# Mutating a minibinder against a bacterial 4Fe-4S ferredoxin-type protein

The target is a bacterial 4Fe-4S ferredoxin-type domain-containing protein, or possibly one domain of it.

Target sequence: MNTTPPAIDYKACMDACQACVIACNTCASACLKESDVQMMAACIAQDLECAQICELAVAAMARQSPHAPDICRLCAQICQACADECSKHSHDHCQTCAAACQQCAMSCNLMGMQSH

Starting minibinder: SASEEVREIVEEIKRKQRRLKRERGSSRLAREIYQLWRRLYKIIQENPDLVPEVERLLNEMYEALQQ

Co-folded model of the target and the binder:
Amino acid sequence: MNTTPPAIDYKACMDACQACVIACNTCASACLKESDVQMMAACIAQDLECAQICELAVAAMARQSPHAPDICRLCAQICQACADECSKHSHDHCQTCAAACQQCAMSCNLMGMQSH
Amino acid sequence: SASEEVREIVEEIKRKQRRLKRERGSSRLAREIYQLWRRLYKIIQENPDLVPEVERLLNEMYEALQQ
Repeated sequence: MNTTPPAIDYKACMDACQACVIACNTCASACLKESDVQMMAACIAQDLECAQICELAVAAMARQSPHAPDICRLCAQICQACADECSKHSHDHCQTCAAACQQCAMSCNLMGMQSH
Repeated sequence: SASEEVREIVEEIKRKQRRLKRERGSSRLAREIYQLWRRLYKIIQENPDLVPEVERLLNEMYEALQQ
């Protein structure tokens, strides 16, 4: 019998969060270059916050932190808001970011539900 | 049924993700993928008993996409 709990398999969630970090930072940078940048302000803010929480979630999951499920629950909320905001804009980088964020939100939600 | 719908959504996500790798920069395809993920998320919120099935289906999808 194992003397410690088996490690939680976070691979899919970590991969989704890493893709989300890239997509959100890419999207924020691209938004700053658009002629309609004033309309992009909410998207940029969400991109930056989403990227930051995804970095924290990856680190926590990699360490098997007992706080990783809680961090993932918050990450899911922030990624969902980012996905919904980015989906409003027709730019390719916004739609790509929205898809990555929505996948990440789903993955983090599942990990947050496993904490018990 | 919700279980049948989940299976169909995951298969469609897999198919569209493969297509997106070939058709880089397609905002229409990215939008469709976003809508499928959002629909799946909503189903899970309303049907938490499906979580183990969804996890299994997603793991299978991820392994298939790595090939």

All structures and binding outcomes here are computed predictions, not experimental measurements.

## P48L

P48L leaves predicted affinity about the same. In the binder's third helix, Pro48 only grazes the target's Met113. The leucine design is modelled in a different pose, with Leu48 against the target's His67. The new arrangement brings no clear advantage, so the starting design remains the current lead.

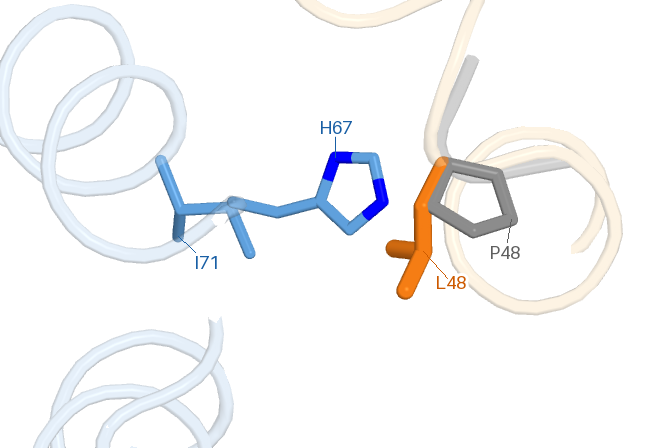
P48L near target His67 and Ile71, with the old binder laid onto the new pose, the old side chain in gray, the new one in orange and target residues in blue. In every panel, a dashed line is a polar contact in that particular model; the discussion ignores those that don't recur across predictions.

## N59T

N59T is predicted to weaken binding. Asn59, also in helix 3, just reaches the target's Ala12, while threonine makes no consistent contact. So faint a contact hardly explains the result, though threonine's branching near the backbone may suit a helix poorly. Asn59 stays.

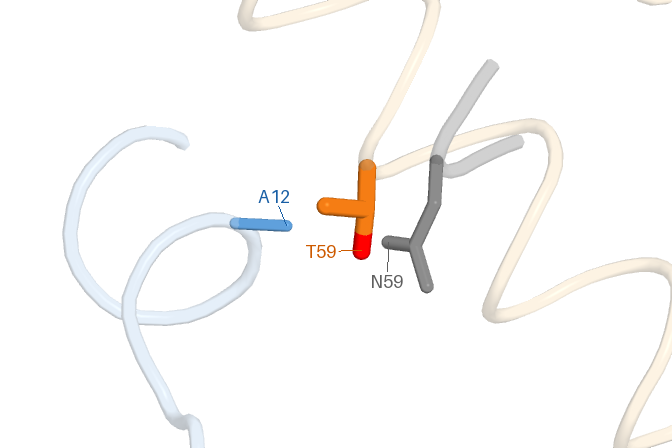
N59T beside target Ala12.

## L20H

Predicted affinity is higher with L20H. Leu20, in helix 1, has no lasting contact with the target, whereas histidine brushes the target's Thr96. The binder's Ser27 also gains a hydrogen bond to the backbone of target Ser90. A polar ring may suit this polar edge of the site better and help seat the start of helix 2. This design becomes the current lead.

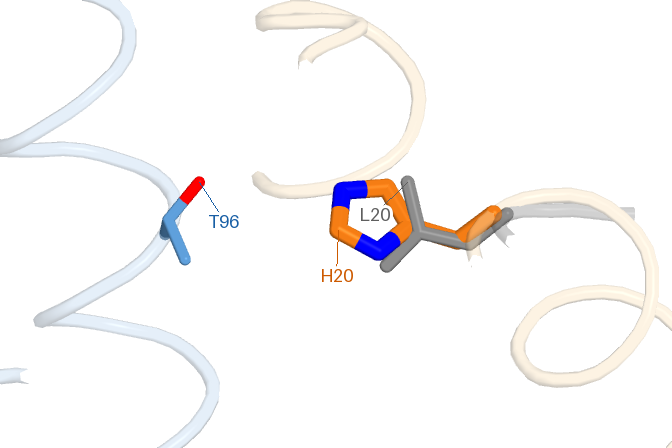
L20H beside target Thr96.

## R38N

R38N is predicted to weaken binding greatly. From helix 2, Arg38 forms a salt bridge with the target's Asp84 and lies against its Gln102. Asparagine is shorter and uncharged, so it probably cannot replace those interactions. The design yields no reliable pose in which to check this, and it is dropped.

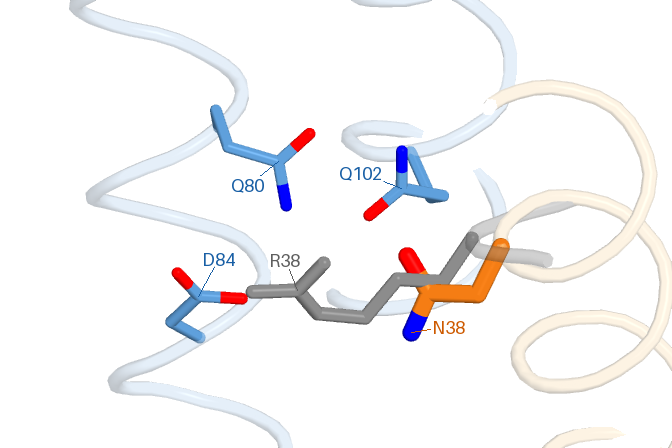
R38N with target Gln80, Asp84 and Gln102.

## I44V

I44V is predicted to strengthen binding. Ile44, in helix 2, rests on the target's Met106 and Leu110, and valine keeps only the Met106 contact. Elsewhere, the binder's Tyr34 gains a hydrogen bond to target Ser87. Trimming one carbon may let the helix settle more comfortably while keeping this spot hydrophobic. Val44 joins His20 in the current lead.

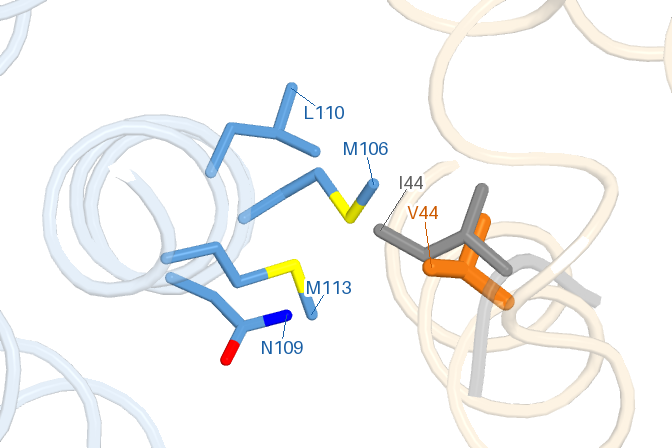
I44V with target Met106, Asn109, Leu110 and Met113.

## R38D

With R38D, predicted affinity is far lower, and the model again cannot place the binder with confidence. Aspartate is probably too short to reproduce arginine's contact with target Gln102, and it puts a negative charge where the salt bridge to target Asp84 needs a positive one. Arg38 is retained.

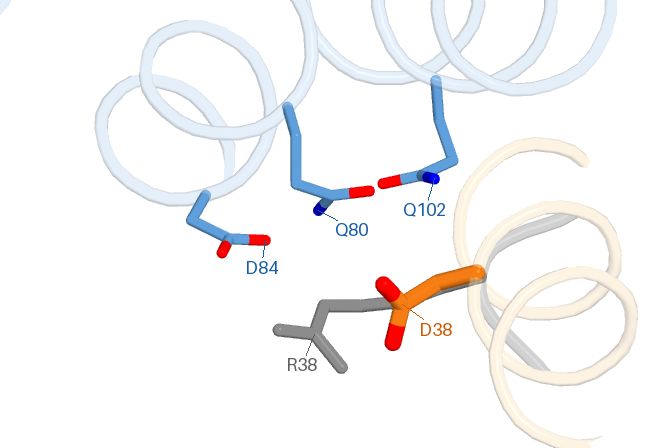
R38D laid onto the earlier design's pose, with target Gln80, Asp84 and Gln102.

## R38K

R38K is also predicted to weaken binding sharply. Yet lysine keeps both the salt bridge to target Asp84 and the contact with Gln102. The differences lie elsewhere: binder Tyr34 loses its hydrogen bond to target Ser87, and binder Tyr41 leaves target Gln80, while new hydrogen bonds reach target Gln103 and Asn109. These exchanges do not account for so large a drop. The current lead is unchanged.

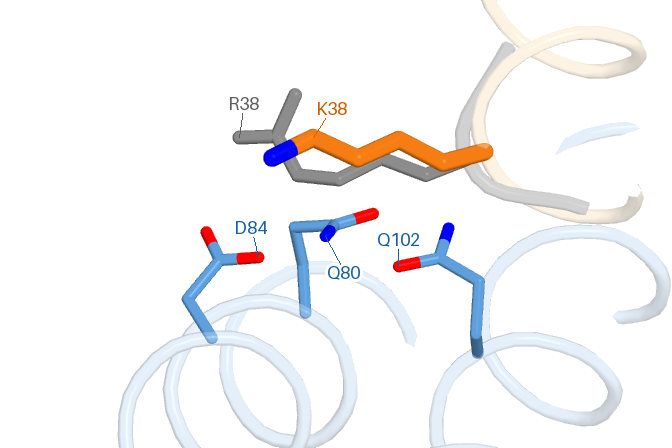
R38K with target Gln80, Asp84 and Gln102.

## V51L

Predicted affinity is lower with V51L. Valine and leucine at this helix 3 position both meet the target's Leu110 and Met113, but the binder's Glu55 now loses its contact with Leu110. The larger side chain finds no new partner and may hold the helix slightly away from the target. Val51 stays.

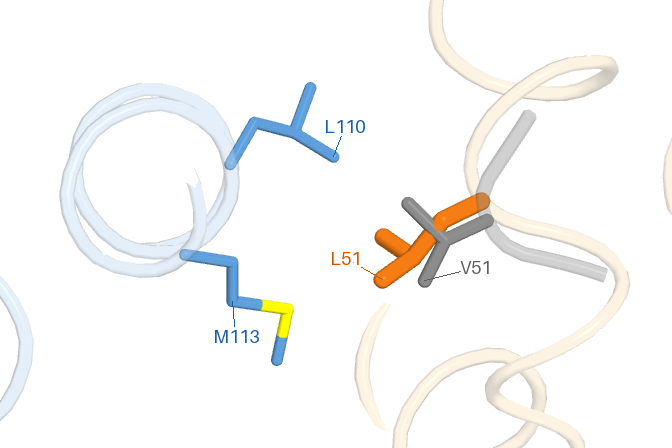
V51L against target Leu110 and Met113.

## R31Q

R31Q makes little difference to predicted affinity. Arg31, in helix 2, lies along the target's Gln95 and donates a hydrogen bond to the backbone of its Ser87. Glutamine keeps only the Gln95 contact, which binder Ser27 now shares. Hydrogen bonds from binder Tyr34 to target Ser87 and from binder Tyr62 to target Ser107 also disappear. These bonds appear dispensable here, but without a gain the mutation is not carried forward.

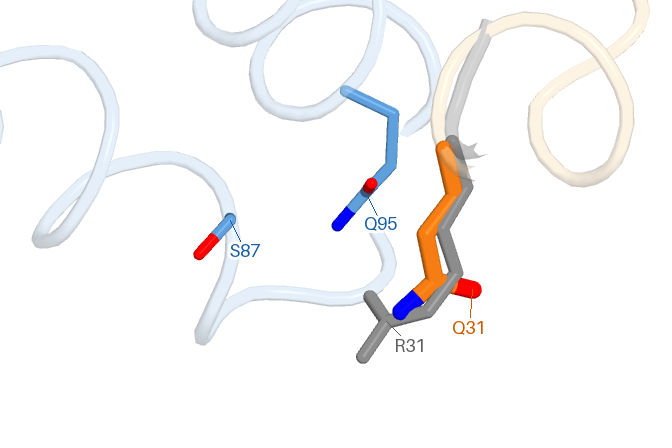
R31Q with target Ser87 and Gln95.

## A30T

A30T is predicted to weaken binding. Like alanine, threonine sits against the target's Gln95, but its helix 2 neighbors suffer: Ser27, Arg31 and Ile33 lose their packing against target Asp92, Gln95 and Ala99, respectively. A new contact between binder Val54 and target Leu110 does not compensate. The extra bulk probably acts as a wedge where the helix approaches closely, so Ala30 is kept.

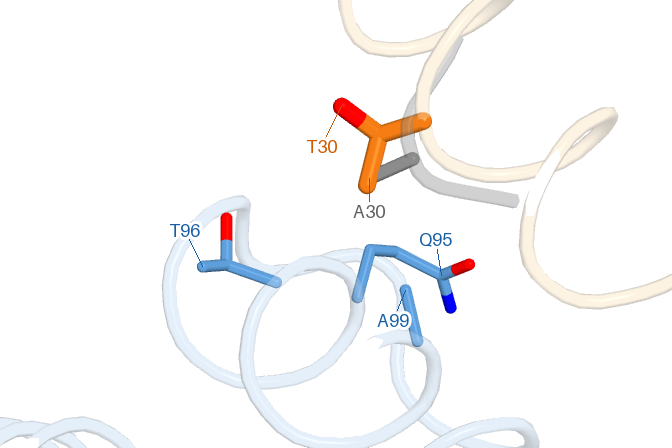
A30T with target Gln95, Thr96 and Ala99.

## Y41Q

For Y41Q, predicted affinity is lower. Tyr41, in helix 2, spreads across the target's Gln80, Met106 and Asn109. Glutamine still touches Met106 and forms hydrogen bonds to Gln80, Asn109 and the Met106 backbone, while binder Tyr34 loses its bond to target Ser87. Polar groups give up bonds to water when they pair, so the new bonds may be worth less than the ring's broad coverage. Tyr41 remains.

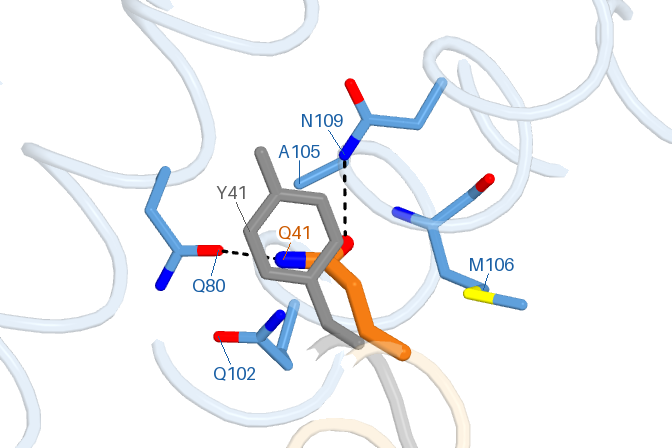
Y41Q with target Gln80, Gln102, Ala105, Met106 and Asn109.

## Y62W

Y62W is predicted to weaken binding. Tyr62, late in helix 3, touches the target's Ala12 and hydrogen-bonds to its Ser107. Tryptophan keeps Ala12 but trades Ser107 for packing and a hydrogen bond with target Asp15. On helix 2, Arg31 loses contact with target Gln95 and Tyr34 loses its bond to target Ser87. The bulkier ring may disturb how the whole binder sits, and it is not adopted.

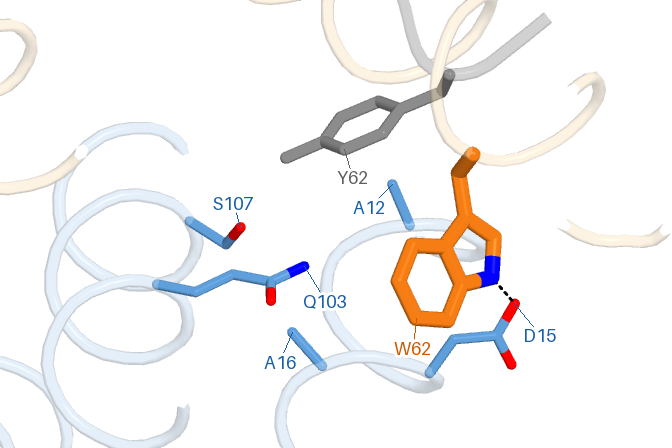
Y62W with target Ala12, Asp15, Ala16, Gln103 and Ser107.

## Y62D

Predicted affinity is higher with Y62D. Aspartate gives up tyrosine's hydrogen bond to target Ser107 but forms a salt bridge with target Lys11 and nestles against Ala12 and Asp15. Binder His20 now sits more fully on target Thr96, and the backbone of binder Ser27 bonds to target Asp92, although binder Glu55 slips off target Leu110. The salt bridge and smaller size seem to outweigh the like charge of nearby Asp15. The current lead now carries L20H+I44V+Y62D.

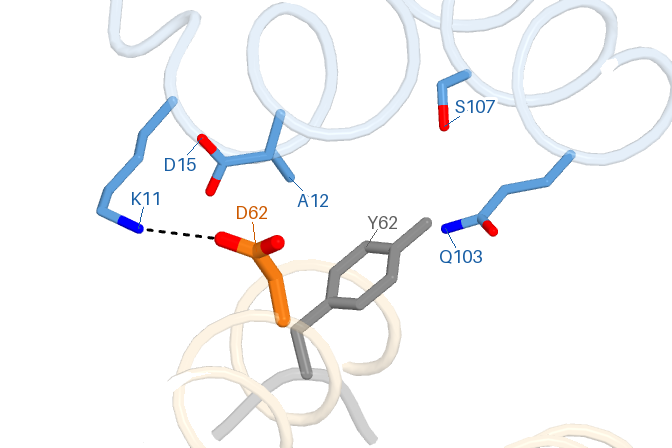
Y62D with target Lys11, Ala12, Asp15, Gln103 and Ser107.

## V54D

V54D is predicted to weaken binding substantially. Val54, in helix 3, lightly touches the target's Met106 and Leu110, whereas aspartate holds no contact and the pose shifts. Binder Met61 moves onto those two residues, but binder His20 and Ile33 lose target Thr96 and Ala99, and the Ser27 backbone bond breaks. A charge is probably costly beside this hydrophobic patch and may also upset the binder's own packing. Val54 stays.

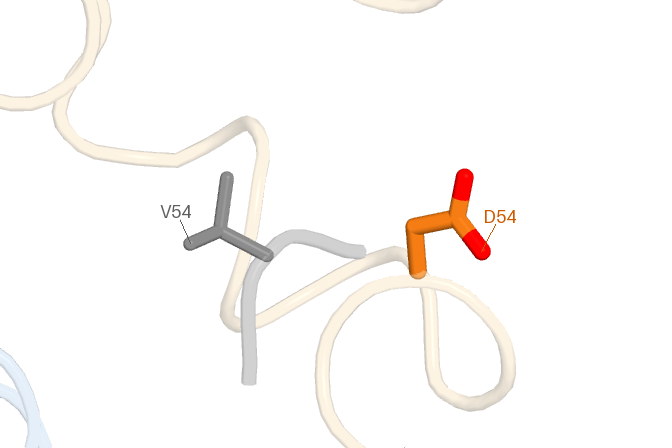
V54D with the old binder laid onto the new pose, where no target residue is close enough to be drawn.

## W37M

Predicted affinity is much lower with W37M. In the middle of helix 2, Trp37 spans the target's Gln102, Gln103 and Met106. Methionine reaches the two glutamines but not Met106. Binder His20 also loses target Thr96, and the Ser27 backbone loses its bond to target Asp92. A thin, flexible chain apparently cannot replace the wide, rigid ring, so Trp37 is kept.

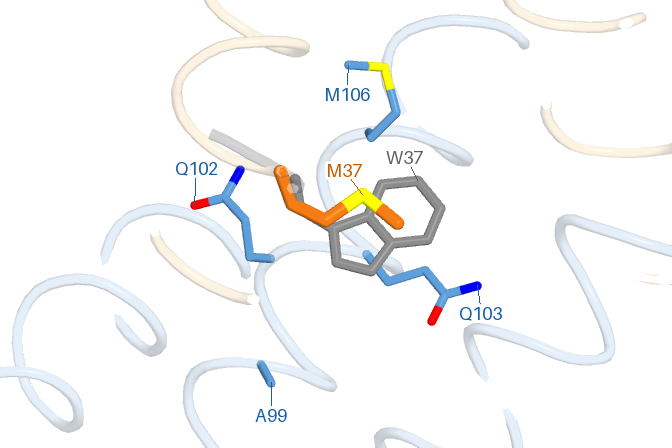
W37M with target Ala99, Gln102, Gln103 and Met106.

## R38K with Asp62 present

On this background, R38K leaves predicted affinity essentially unchanged. Arg38 in the current lead touches target Gln102 but no longer bridges to Asp84, while lysine makes both contacts. Regaining the salt bridge thus brings no clear benefit, and Arg38 stays. The same mutation fared much worse before Y62D, a reminder that an outcome can depend on the rest of the binder.

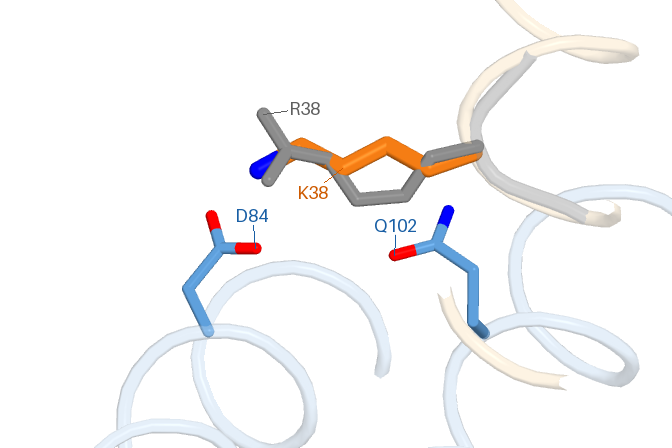
R38K with target Asp84 and Gln102.

## Y34S

Y34S is predicted to weaken binding. From helix 2, Tyr34 fits among the target's Ala83, Ser87, Ala98, Ala99 and Gln102 and hydrogen-bonds to its Asp84. Serine offers only a hydrogen bond to the Ala99 backbone. Binder Gln17 and Arg38 gain bonds to target Gln103 and Gln102, while binder Arg31 loses its bond to target Ser87. Leaving the alanine-lined hollow unfilled is the likely cost, and Tyr34 remains.

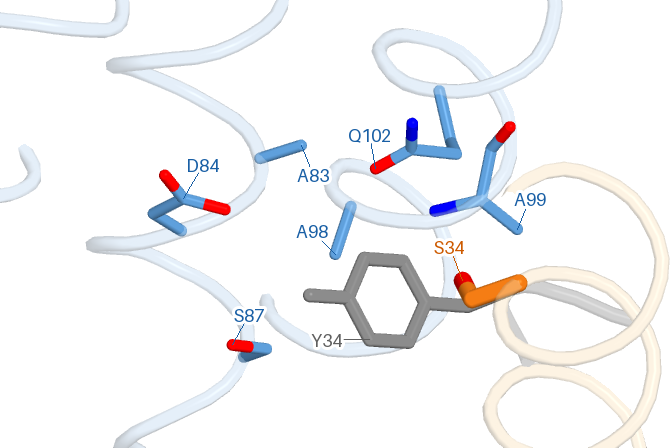
Y34S with target Ala83, Asp84, Ser87, Ala98, Ala99 and Gln102.

## Y34K

With Y34K, predicted affinity is far lower. Lysine retains much of tyrosine's packing but misses target Ala83 and makes no bond to Asp84, despite their opposite charges. Binder Gln17 and Arg38 gain the same bonds as with serine, but binder Arg31 loses its bond to target Ser87, and binder Ser27 loses its packing and backbone bond with target Asp92. A charge in this largely nonpolar hollow may be costlier than a gap. The mutation is discarded.

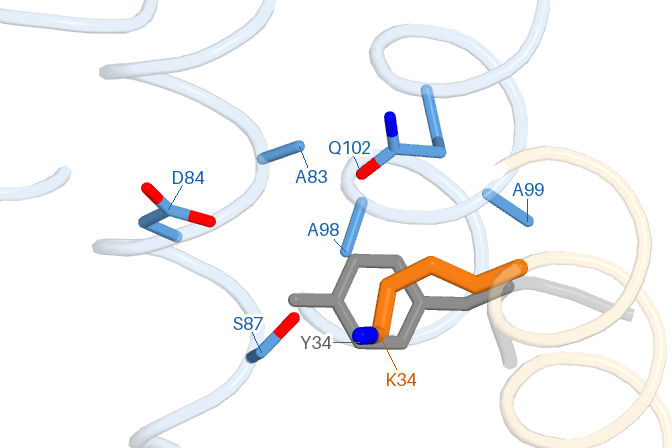
Y34K with target Ala83, Asp84, Ser87, Ala98, Ala99 and Gln102.

## The final design

The best design overall is L20H+I44V+Y62D. Its predicted affinity is far higher than that of the starting minibinder, and its interface is modelled with confidence.

Final sequence: SASEEVREIVEEIKRKQRRHKRERGSSRLAREIYQLWRRLYKIVQENPDLVPEVERLLNEMDEALQQ

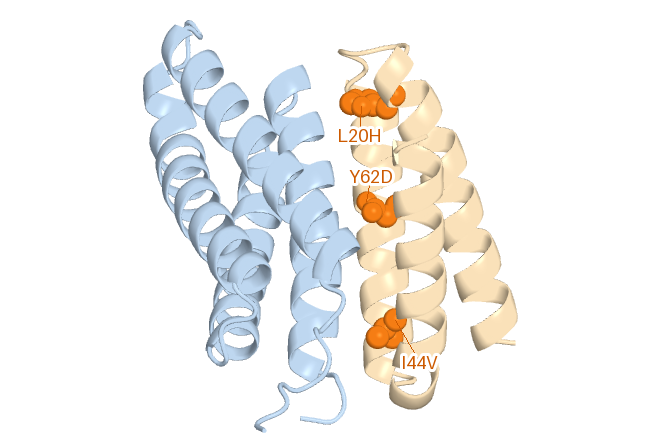
The whole final complex, with the target in pale blue, the binder in pale orange and the side chains changed by L20H+I44V+Y62D as orange spheres.

## What this target wants from a binder

The predictions favor an interface carried by aromatic side chains on the binder's helix 2. Tyr34 fills the hollow around target Ala83, Ala98 and Ala99, Trp37 spans target Gln102, Gln103 and Met106, and Tyr41 covers target Met106 and Asn109. Every replacement tried for these rings lowers predicted affinity, even one that adds hydrogen bonds.

Around them, the models prefer compact nonpolar residues: Ala30 against target Gln95, and valines at binder positions 44, 51 and 54 near the patch formed by target Met106, Leu110 and Met113. At the edges they favor polar residues, with His20 beside target Thr96, Asn59 left in place and Asp62 paired with target Lys11. Binder position 38 does best with a long, positive side chain near target Asp84 and Gln102, and arginine is safer than lysine. Position 31 tolerates glutamine.

The predictions argue against extra bulk at binder positions 30, 44, 51 and 62, a positive charge at 34, a negative charge at 54, and short polar or acidic side chains at 38.